Minibinder design against a putative nucleic acid-binding protein from Coriobacteriia

Target sequence, possibly a single domain of the protein: MVVMDCSAVIEMCRNTQKGRALRQLLLEGEQVMAPDLLKIELRNVVWKYRRAGHLSEKEASLWIQTALGVVDSFVPSDVNIDEAYAEAVLREHPVYDMLYATLARRHACCLFTLDKRLVTVCQEMGVNCIEEVAL

Starting minibinder, 80 residues: SNDSAEELQEILDMIEELGEALPELTIEEIERIIEGAQELLDFLEENPDDFTPEELQFFQEHFQFYKNNFSLALDTRRRK

Computed backbone of the complex, before any changes:
Amino acid sequence: MVVMDCSAVIEMCRNTQKGRALRQLLLEGEQVMAPDLLKIELRNVVWKYRRAGHLSEKEASLWIQTALGVVDSFVPSDVNIDEAYAEAVLREHPVYDMLYATLARRHACCLFTLDKRLVTVCQEMGVNCIEEVAL
Amino acid sequence: SNDSAEELQEILDMIEELGEALPELTIEEIERIIEGAQELLDFLEENPDDFTPEELQFFQEHFQFYKNNFSLALDTRRRK
């Protein structure tokens, strides 16, 4: 089981070396978990691409559907929001990222993210946080 | 040429409609779409002079987008 943030899920939708490596993790049967915040963050990213003229409305809808389909379980924010807020205060890091980090810690699983600052904070928290899968 | 670009646009429109029906598509149907998208990407690479640079970039980006998304949907369905 792994936790993925929005950056990791979006990377899986791309034809990049990192994206292909993350897809291989899925094919090996790894379960994916995320805070339900991901549903909001993903839509905001796709909306920006749509407004920039890169996507039709139907393409945007497809991307949202396929990206969300990566996640096997969404965790309601109220499950760990108090812990996430406490860590955000302690570490002076955004609460949004701490929802992902504390979720991964609760389940003793890796967090995948392309955000190097989050990787660094996770090391301080004892969370195994990885920006890239070695193939 | 205008004929080549019109043909690819019709195919792109068809793939777009199939994307709307993604939940209803079978694994085999998704595989055929991925293969079709790849064949069109290969066609663009083999016949660049049939298109303007802007048309070539547009079709390459959109067929690659559909290939990536249908491939991810396929991988998701096949795990577990």
């Amino acid at each position: 089981m792994v936790v993925m943030d929005c950056s990791a899920v979006i990377e899986m939708c791309r034809n990049t070396q990192k994206g292909r490596a993350l897809r291989q993790l899925l094919l090996e049967g790894e379960q994916v978990m995320a805070p339900d915040l991901l549903k909001i963050e993903l839509r905001n990213v796709v909306w920006k691409y749509r407004r920039a003229g890169h996507l039709s409305e139907k393409e945007a809808s497809l991307w949202i559907q396929t990206a969300l389909g990566v996640v096997d379980s969404f965790v309601p924010s109220d499950v760990n929001i108090d812990e996430a807020y406490a860590e955000a205060v302690l570490r002076e890091h955004p609460v949004y990222d701490m929802l992902y980090a504390t979720l991964a810690r609760r389940h003793a699983c890796c967090l995948f993210t392309l955000d190097k600052r989050l990787v660094t904070v996770c090391q301080e928290m004892g969370v195994n946080c990885i920006e890239e899968v070695a193939l | 040429s205008n004929d080549s670009a019109e043909e690819l646009q019709e195919i792109l429109d068809m793939i777009e409609e199939l994307g709307e029906a993604l939940p209803e598509l079978t694994i085999e149907e998704i595989e055929r779409i991925i293969e079709g998208a790849q064949e069109l990407l290969d066609f663009l690479e083999e016949n660049p002079d049939d298109f303007t640079p802007e048309e070539l970039q547009f079709f390459q980006e959109h067929f690659q987008f559909y290939k990536n998304n249908f491939s991810l949907a396929l991988d998701t369905r096949r795990r577990k």

The site was a mostly helical surface of the target. From binder helix 3, F65, Y66 and N69 covered target L55, E59, L62, W63 and T66. Binder L72 sat against target C13, R23 and V70, and binder R79 formed a salt bridge with target D72. Binder helix 1 ran past target S56, K58 and Q65. All structures and binding effects here, however plausible, were computed rather than measured.

Candidate 1 introduced E16A, E20Y and N69G, and predicted target engagement was reduced relative to the start. Binder position 16 lost its hydrogen bond to target S56, and position 20 its salt bridge to K58. Glycine at 69 gave up the asparagine's packing on target L62, W63 and T66 and its hydrogen bond to T66. That plausibly left a gap, though no change was tested alone. The start remained the working design.

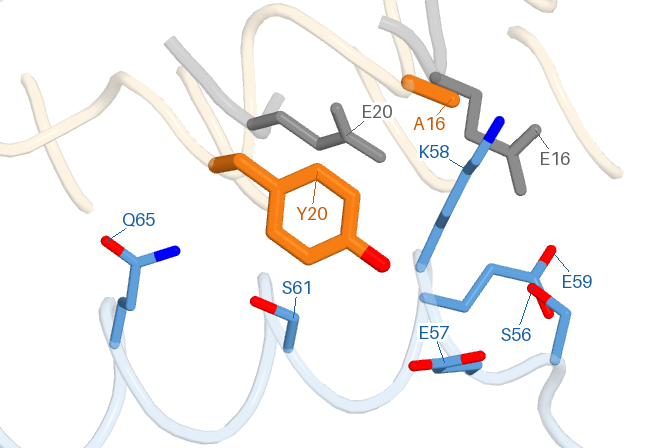
E20Y and E16A near target S56, K58 and S61, with old side chains gray, new ones orange and target residues blue. Each close-up shows one of several predicted models, with close polar atoms joined by dashes; the text follows the consensus of the predictions, so the two can differ.

Candidate 2, the E20P, N68Q and R79Y mutant, was expected to bind less avidly than the working design and was dropped. Binder Q68 lay against target R14 and N15, while Y79 traded the arginine's polar contacts for packing on target L27. Proline removed the salt bridge to target K58 and, lacking a backbone amide hydrogen, may have strained helix 1.

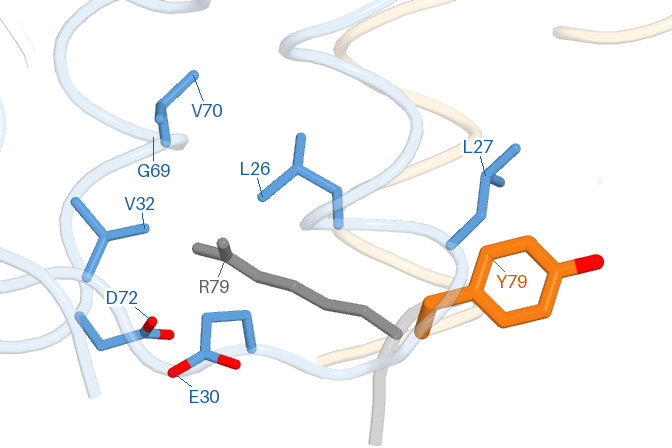
R79Y beside target L26, L27, V70 and D72.

In candidate 3, E20I and L22I sharply lowered predicted binding and were discarded. Binder I20 still touched target K58 but could not pair with its charge. I22 lost the leucine's contact with target Q65 and only grazed L62. These modest differences did not explain so large a drop.

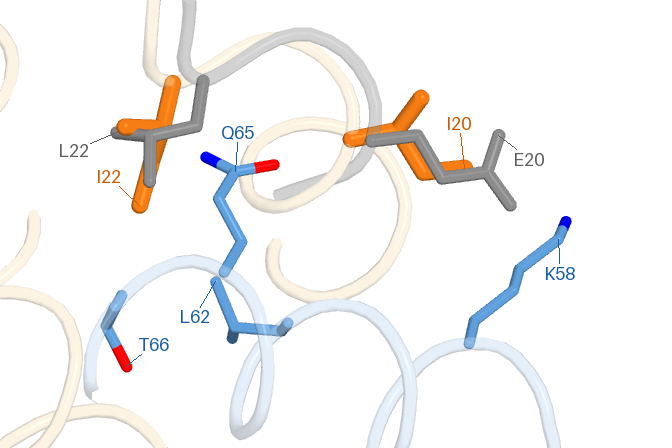
L22I and E20I near target K58, L62 and Q65.

Candidate 4 carried G19K, L22M and L72K, and modelled engagement fell far below that of the working design, which was kept. No reliable bound arrangement emerged, so the new contacts were unknown. Binder L72 had rested partly on nonpolar target C13 and V70, where a charge would probably be costly, but the helix 1 changes could also have contributed.

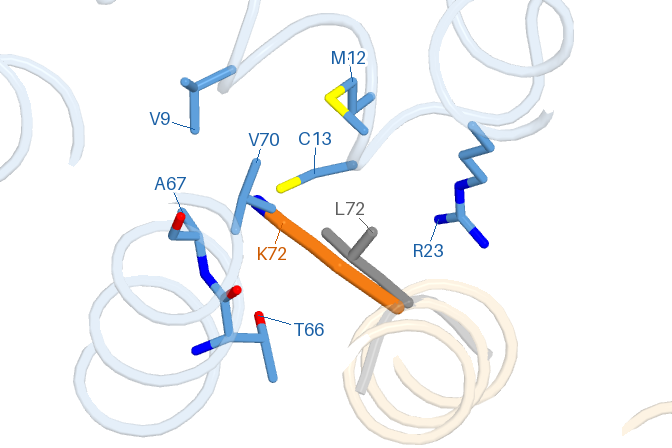
L72K laid onto the earlier design's pose, among target M12, C13, R23 and V70.

Candidate 5, with Y66I, N68R and L72M, was predicted to bind far less avidly and was set aside. It could not be placed confidently on the target. Binder Y66 had hydrogen-bonded to target E59, and N68 and L72 had both contacted target R23, so much of the binding face of helix 3 was altered at once.

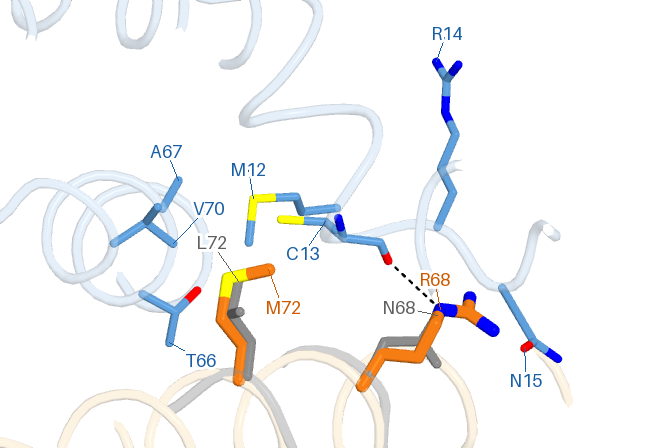
L72M and N68R near target C13, R14, N15 and V70.

In candidate 6, E7R, F65I and N69L raised predicted binding, giving a new working design. Binder L69 gave up the hydrogen bond to target T66 and nestled against C13, L62 and W63, a nonpolar patch that probably suited leucine better than asparagine. The smaller I65 kept target L55 and E59 but released W63. Binder position 7 made no lasting contact before or after. The gain belonged to the set as a whole.

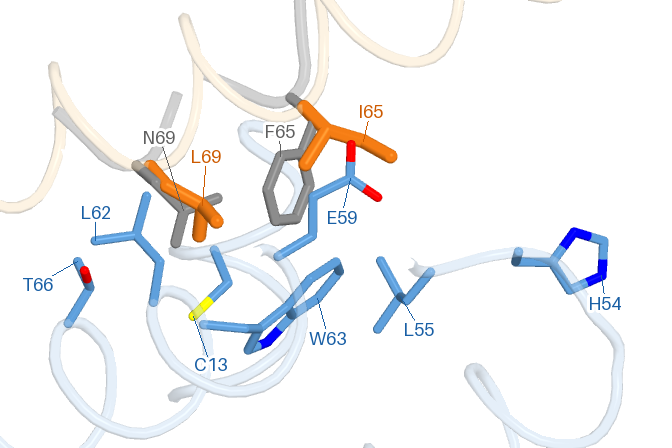
N69L and F65I against target C13, L55, L62 and W63.

Candidate 7 combined Y66F and R79N, and computed engagement was comparable to the working design, so neither was adopted. Binder F66 lay on target E59 and L62 as tyrosine had, suggesting that the hydroxyl added little. N79 touched target L26 and G29 but lost the bonds to V70 and D72, which appeared dispensable.

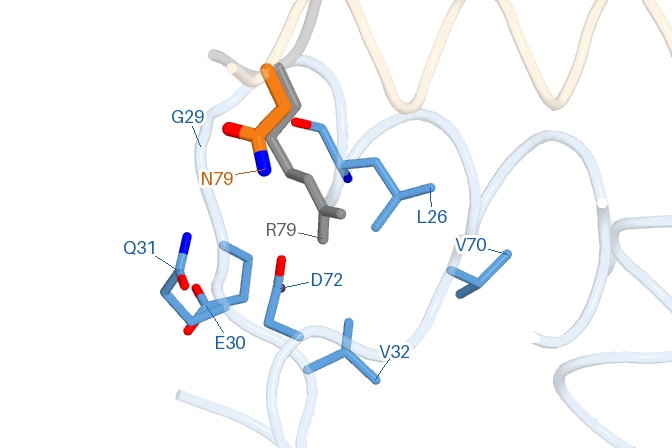
R79N near target L26, G29, V70 and D72.

Candidate 8, the E20D, Y66A and L72Y mutant, was expected to bind much less avidly and was rejected. Its position on the target was uncertain. Alanine removed the ring that had covered target E59 and L62, and tyrosine may have been too large for the leucine's place among target M12, C13, R23, T66 and V70.

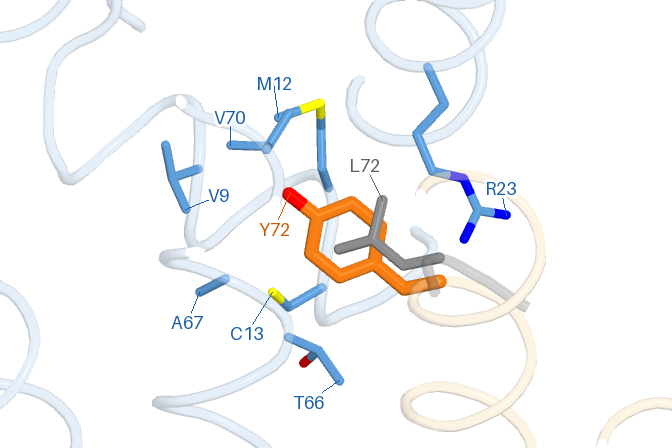
L72Y among target M12, C13, R23, T66 and V70.

In candidate 9, E20A, E61W and F70Y kept predicted binding steady and were not carried forward. Binder W61 gained packing on target Y49 and H54 and a hydrogen bond to the H54 backbone, while A20 lost touch with target K58. Binder Y70 met target L62 as phenylalanine had. Gains and losses may have cancelled, or each may have been small.

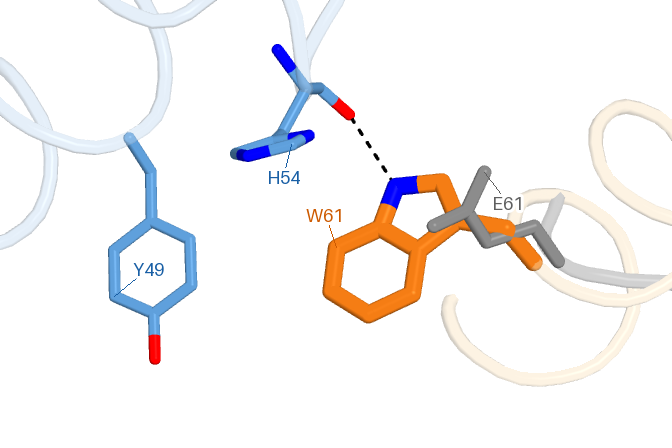
E61W beside target Y49 and H54.

With E10A and E20V in candidate 10, modelled engagement was about level with the working design, which stayed in place. Binder position 10 had no persistent contact in either form. V20 kept the packing on target K58, and binder E17 took over the salt bridge, perhaps compensating for the missing glutamate.

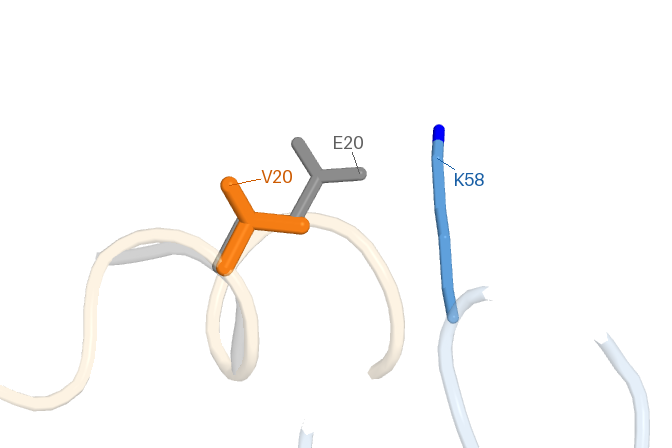
E20V beside target K58.

Candidate 11, carrying E35Q, G36V and F70L, was predicted to bind more avidly and became the working design. Binder L70 lay against target L62 as the ring had, and binder E61 gained a hydrogen bond to target H54. Positions 35 and 36, in binder helix 2, made no steady contact. Replacing a flexible glycine may have firmed up the fold, but the contacts did not single out a cause.

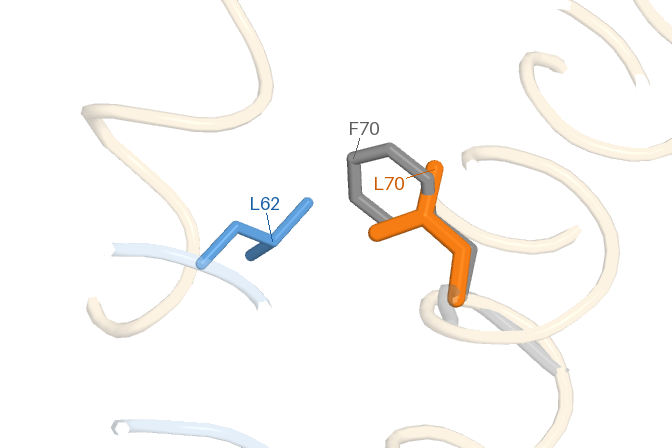
F70L beside target L62.

In candidate 12, N2S, L22V and I33V left predicted binding about the same and were not retained. Binder positions 2 and 33 stayed off the interface. V22 lost target Q65 and only brushed L62, and binder L70 also slipped off L62. That packing was apparently not essential, so losing Q65 was unlikely to explain candidate 3 by itself.

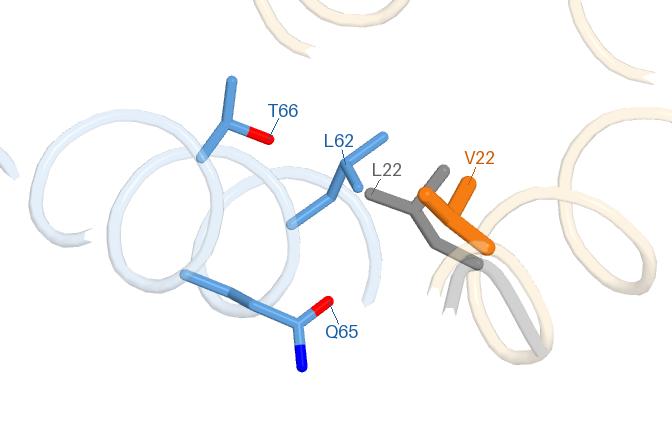
L22V near target L62, Q65 and T66.

Candidate 13 brought E16D, E20A and L69Q, and computed engagement was reduced, leaving the working design unchanged. Binder D16 lost the hydrogen bond to target S56 and sat near the like charge of E59. A20 let go of target K58, which paired with binder E17 instead. Binder Q69 kept the leucine's contacts and added hydrogen bonds to target T66 and the C13 backbone, but these may not have repaid the cost of burying an amide.

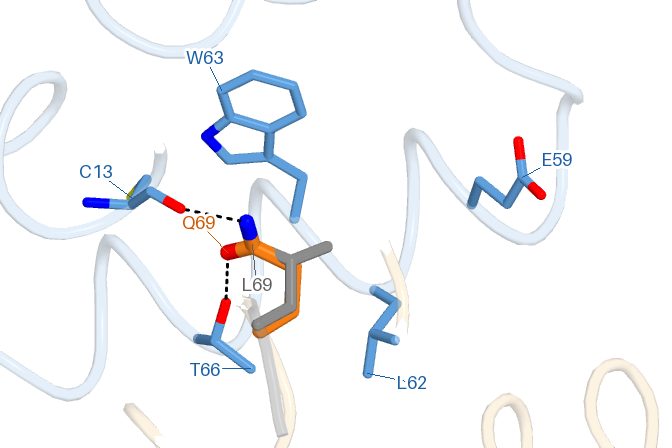
L69Q among target C13, L62, W63 and T66.

Candidate 14, the E61V, N68S and L72W mutant, was expected to bind far less avidly and was dropped. No dependable complex was obtained. Valine could not keep the glutamate's hydrogen bond to target H54, serine shortened a side chain that had reached target R14 and N15, and tryptophan may have overfilled the space around binder position 72.

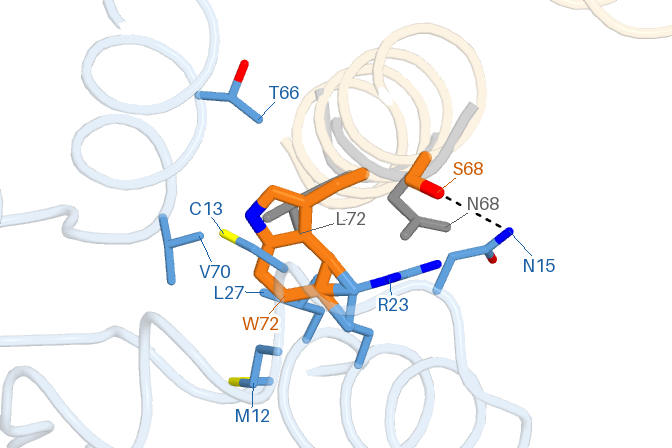
L72W and N68S near target C13, N15, R23 and V70.

In candidate 15, E16A and R79Y raised predicted binding, and both entered the working design. Binder A16 still touched target K58 without the hydrogen bond to S56. Y79 gave up the arginine's contacts to lie on target L27, while binder K80 gained packing on target L26 and a hydrogen bond to the E30 backbone, a rearrangement that may have supplied the gain. These changes had appeared separately in candidates 1 and 2, where their companions or the earlier background presumably caused the losses.

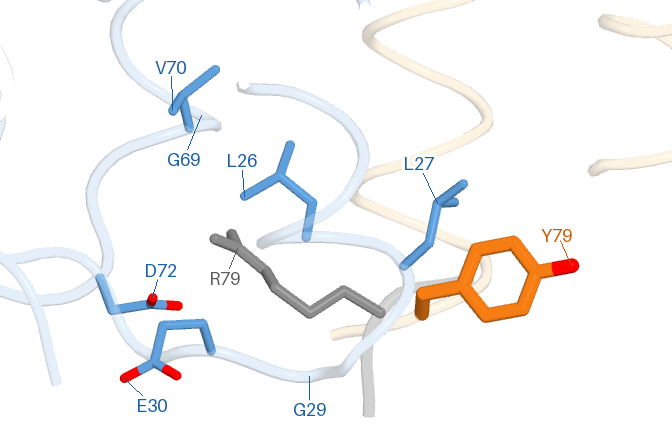
R79Y near target L26, L27, E30 and D72.

Candidate 16 combined E17D, P23D and L72H, and predicted engagement was greatly reduced, so none was kept. The binder had no well-defined placement. Binder E17 had only skimmed target K58, and P23 had rested on target Q65. Histidine put a polar ring where leucine had met a largely nonpolar surface, a likely but unisolated cause.

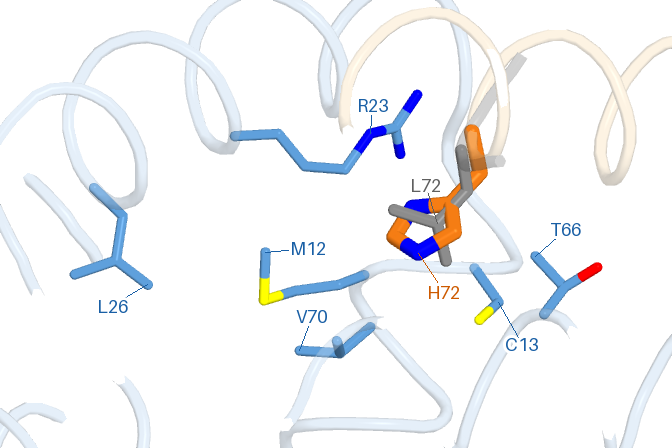
L72H among target M12, C13, R23, T66 and V70.

The best design overall was candidate 15, predicted to bind far better than the start. It carried E7R, E16A, E35Q, G36V, F65I, N69L, F70L and R79Y.

Its sequence: SNDSAERLQEILDMIAELGEALPELTIEEIERIIQVAQELLDFLEENPDDFTPEELQFFQEHFQIYKNLLSLALDTRRYK

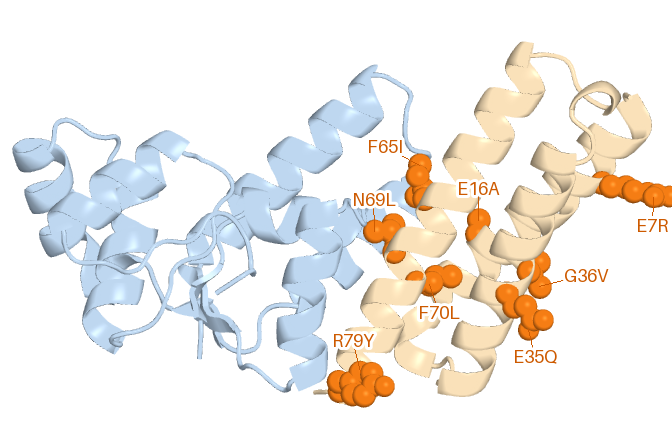
The whole final complex, with the target pale blue, the binder pale orange and side chains that differ from the start as orange spheres.

The predictions favored an interface carried by binder helix 3, with medium-sized aliphatic side chains at its center: L72 against target M12, C13, R23, T66 and V70, and L69 against target C13, L62 and W63. Binder I65, L70 and an aromatic ring at 66 covered target L55, E59 and L62. Polar partners lined the rim, with binder E61 at target H54, H62 at E59, and N68, S71 and D75 at R23. At the binder's end, Y79 lay on target L27 and K80 paired with target D72. In binder helix 1, alanine sufficed at 16, and the salt bridge from 20 was optional.

The predictions argued most strongly against replacing binder L72. Every candidate with lysine, methionine, tyrosine, tryptophan or histidine there fared far worse, although each carried other changes. With the same caveat, they disfavored glycine or glutamine at binder position 69, loss of the ring at 66, proline at 20, and aspartate at 16 close to target E59.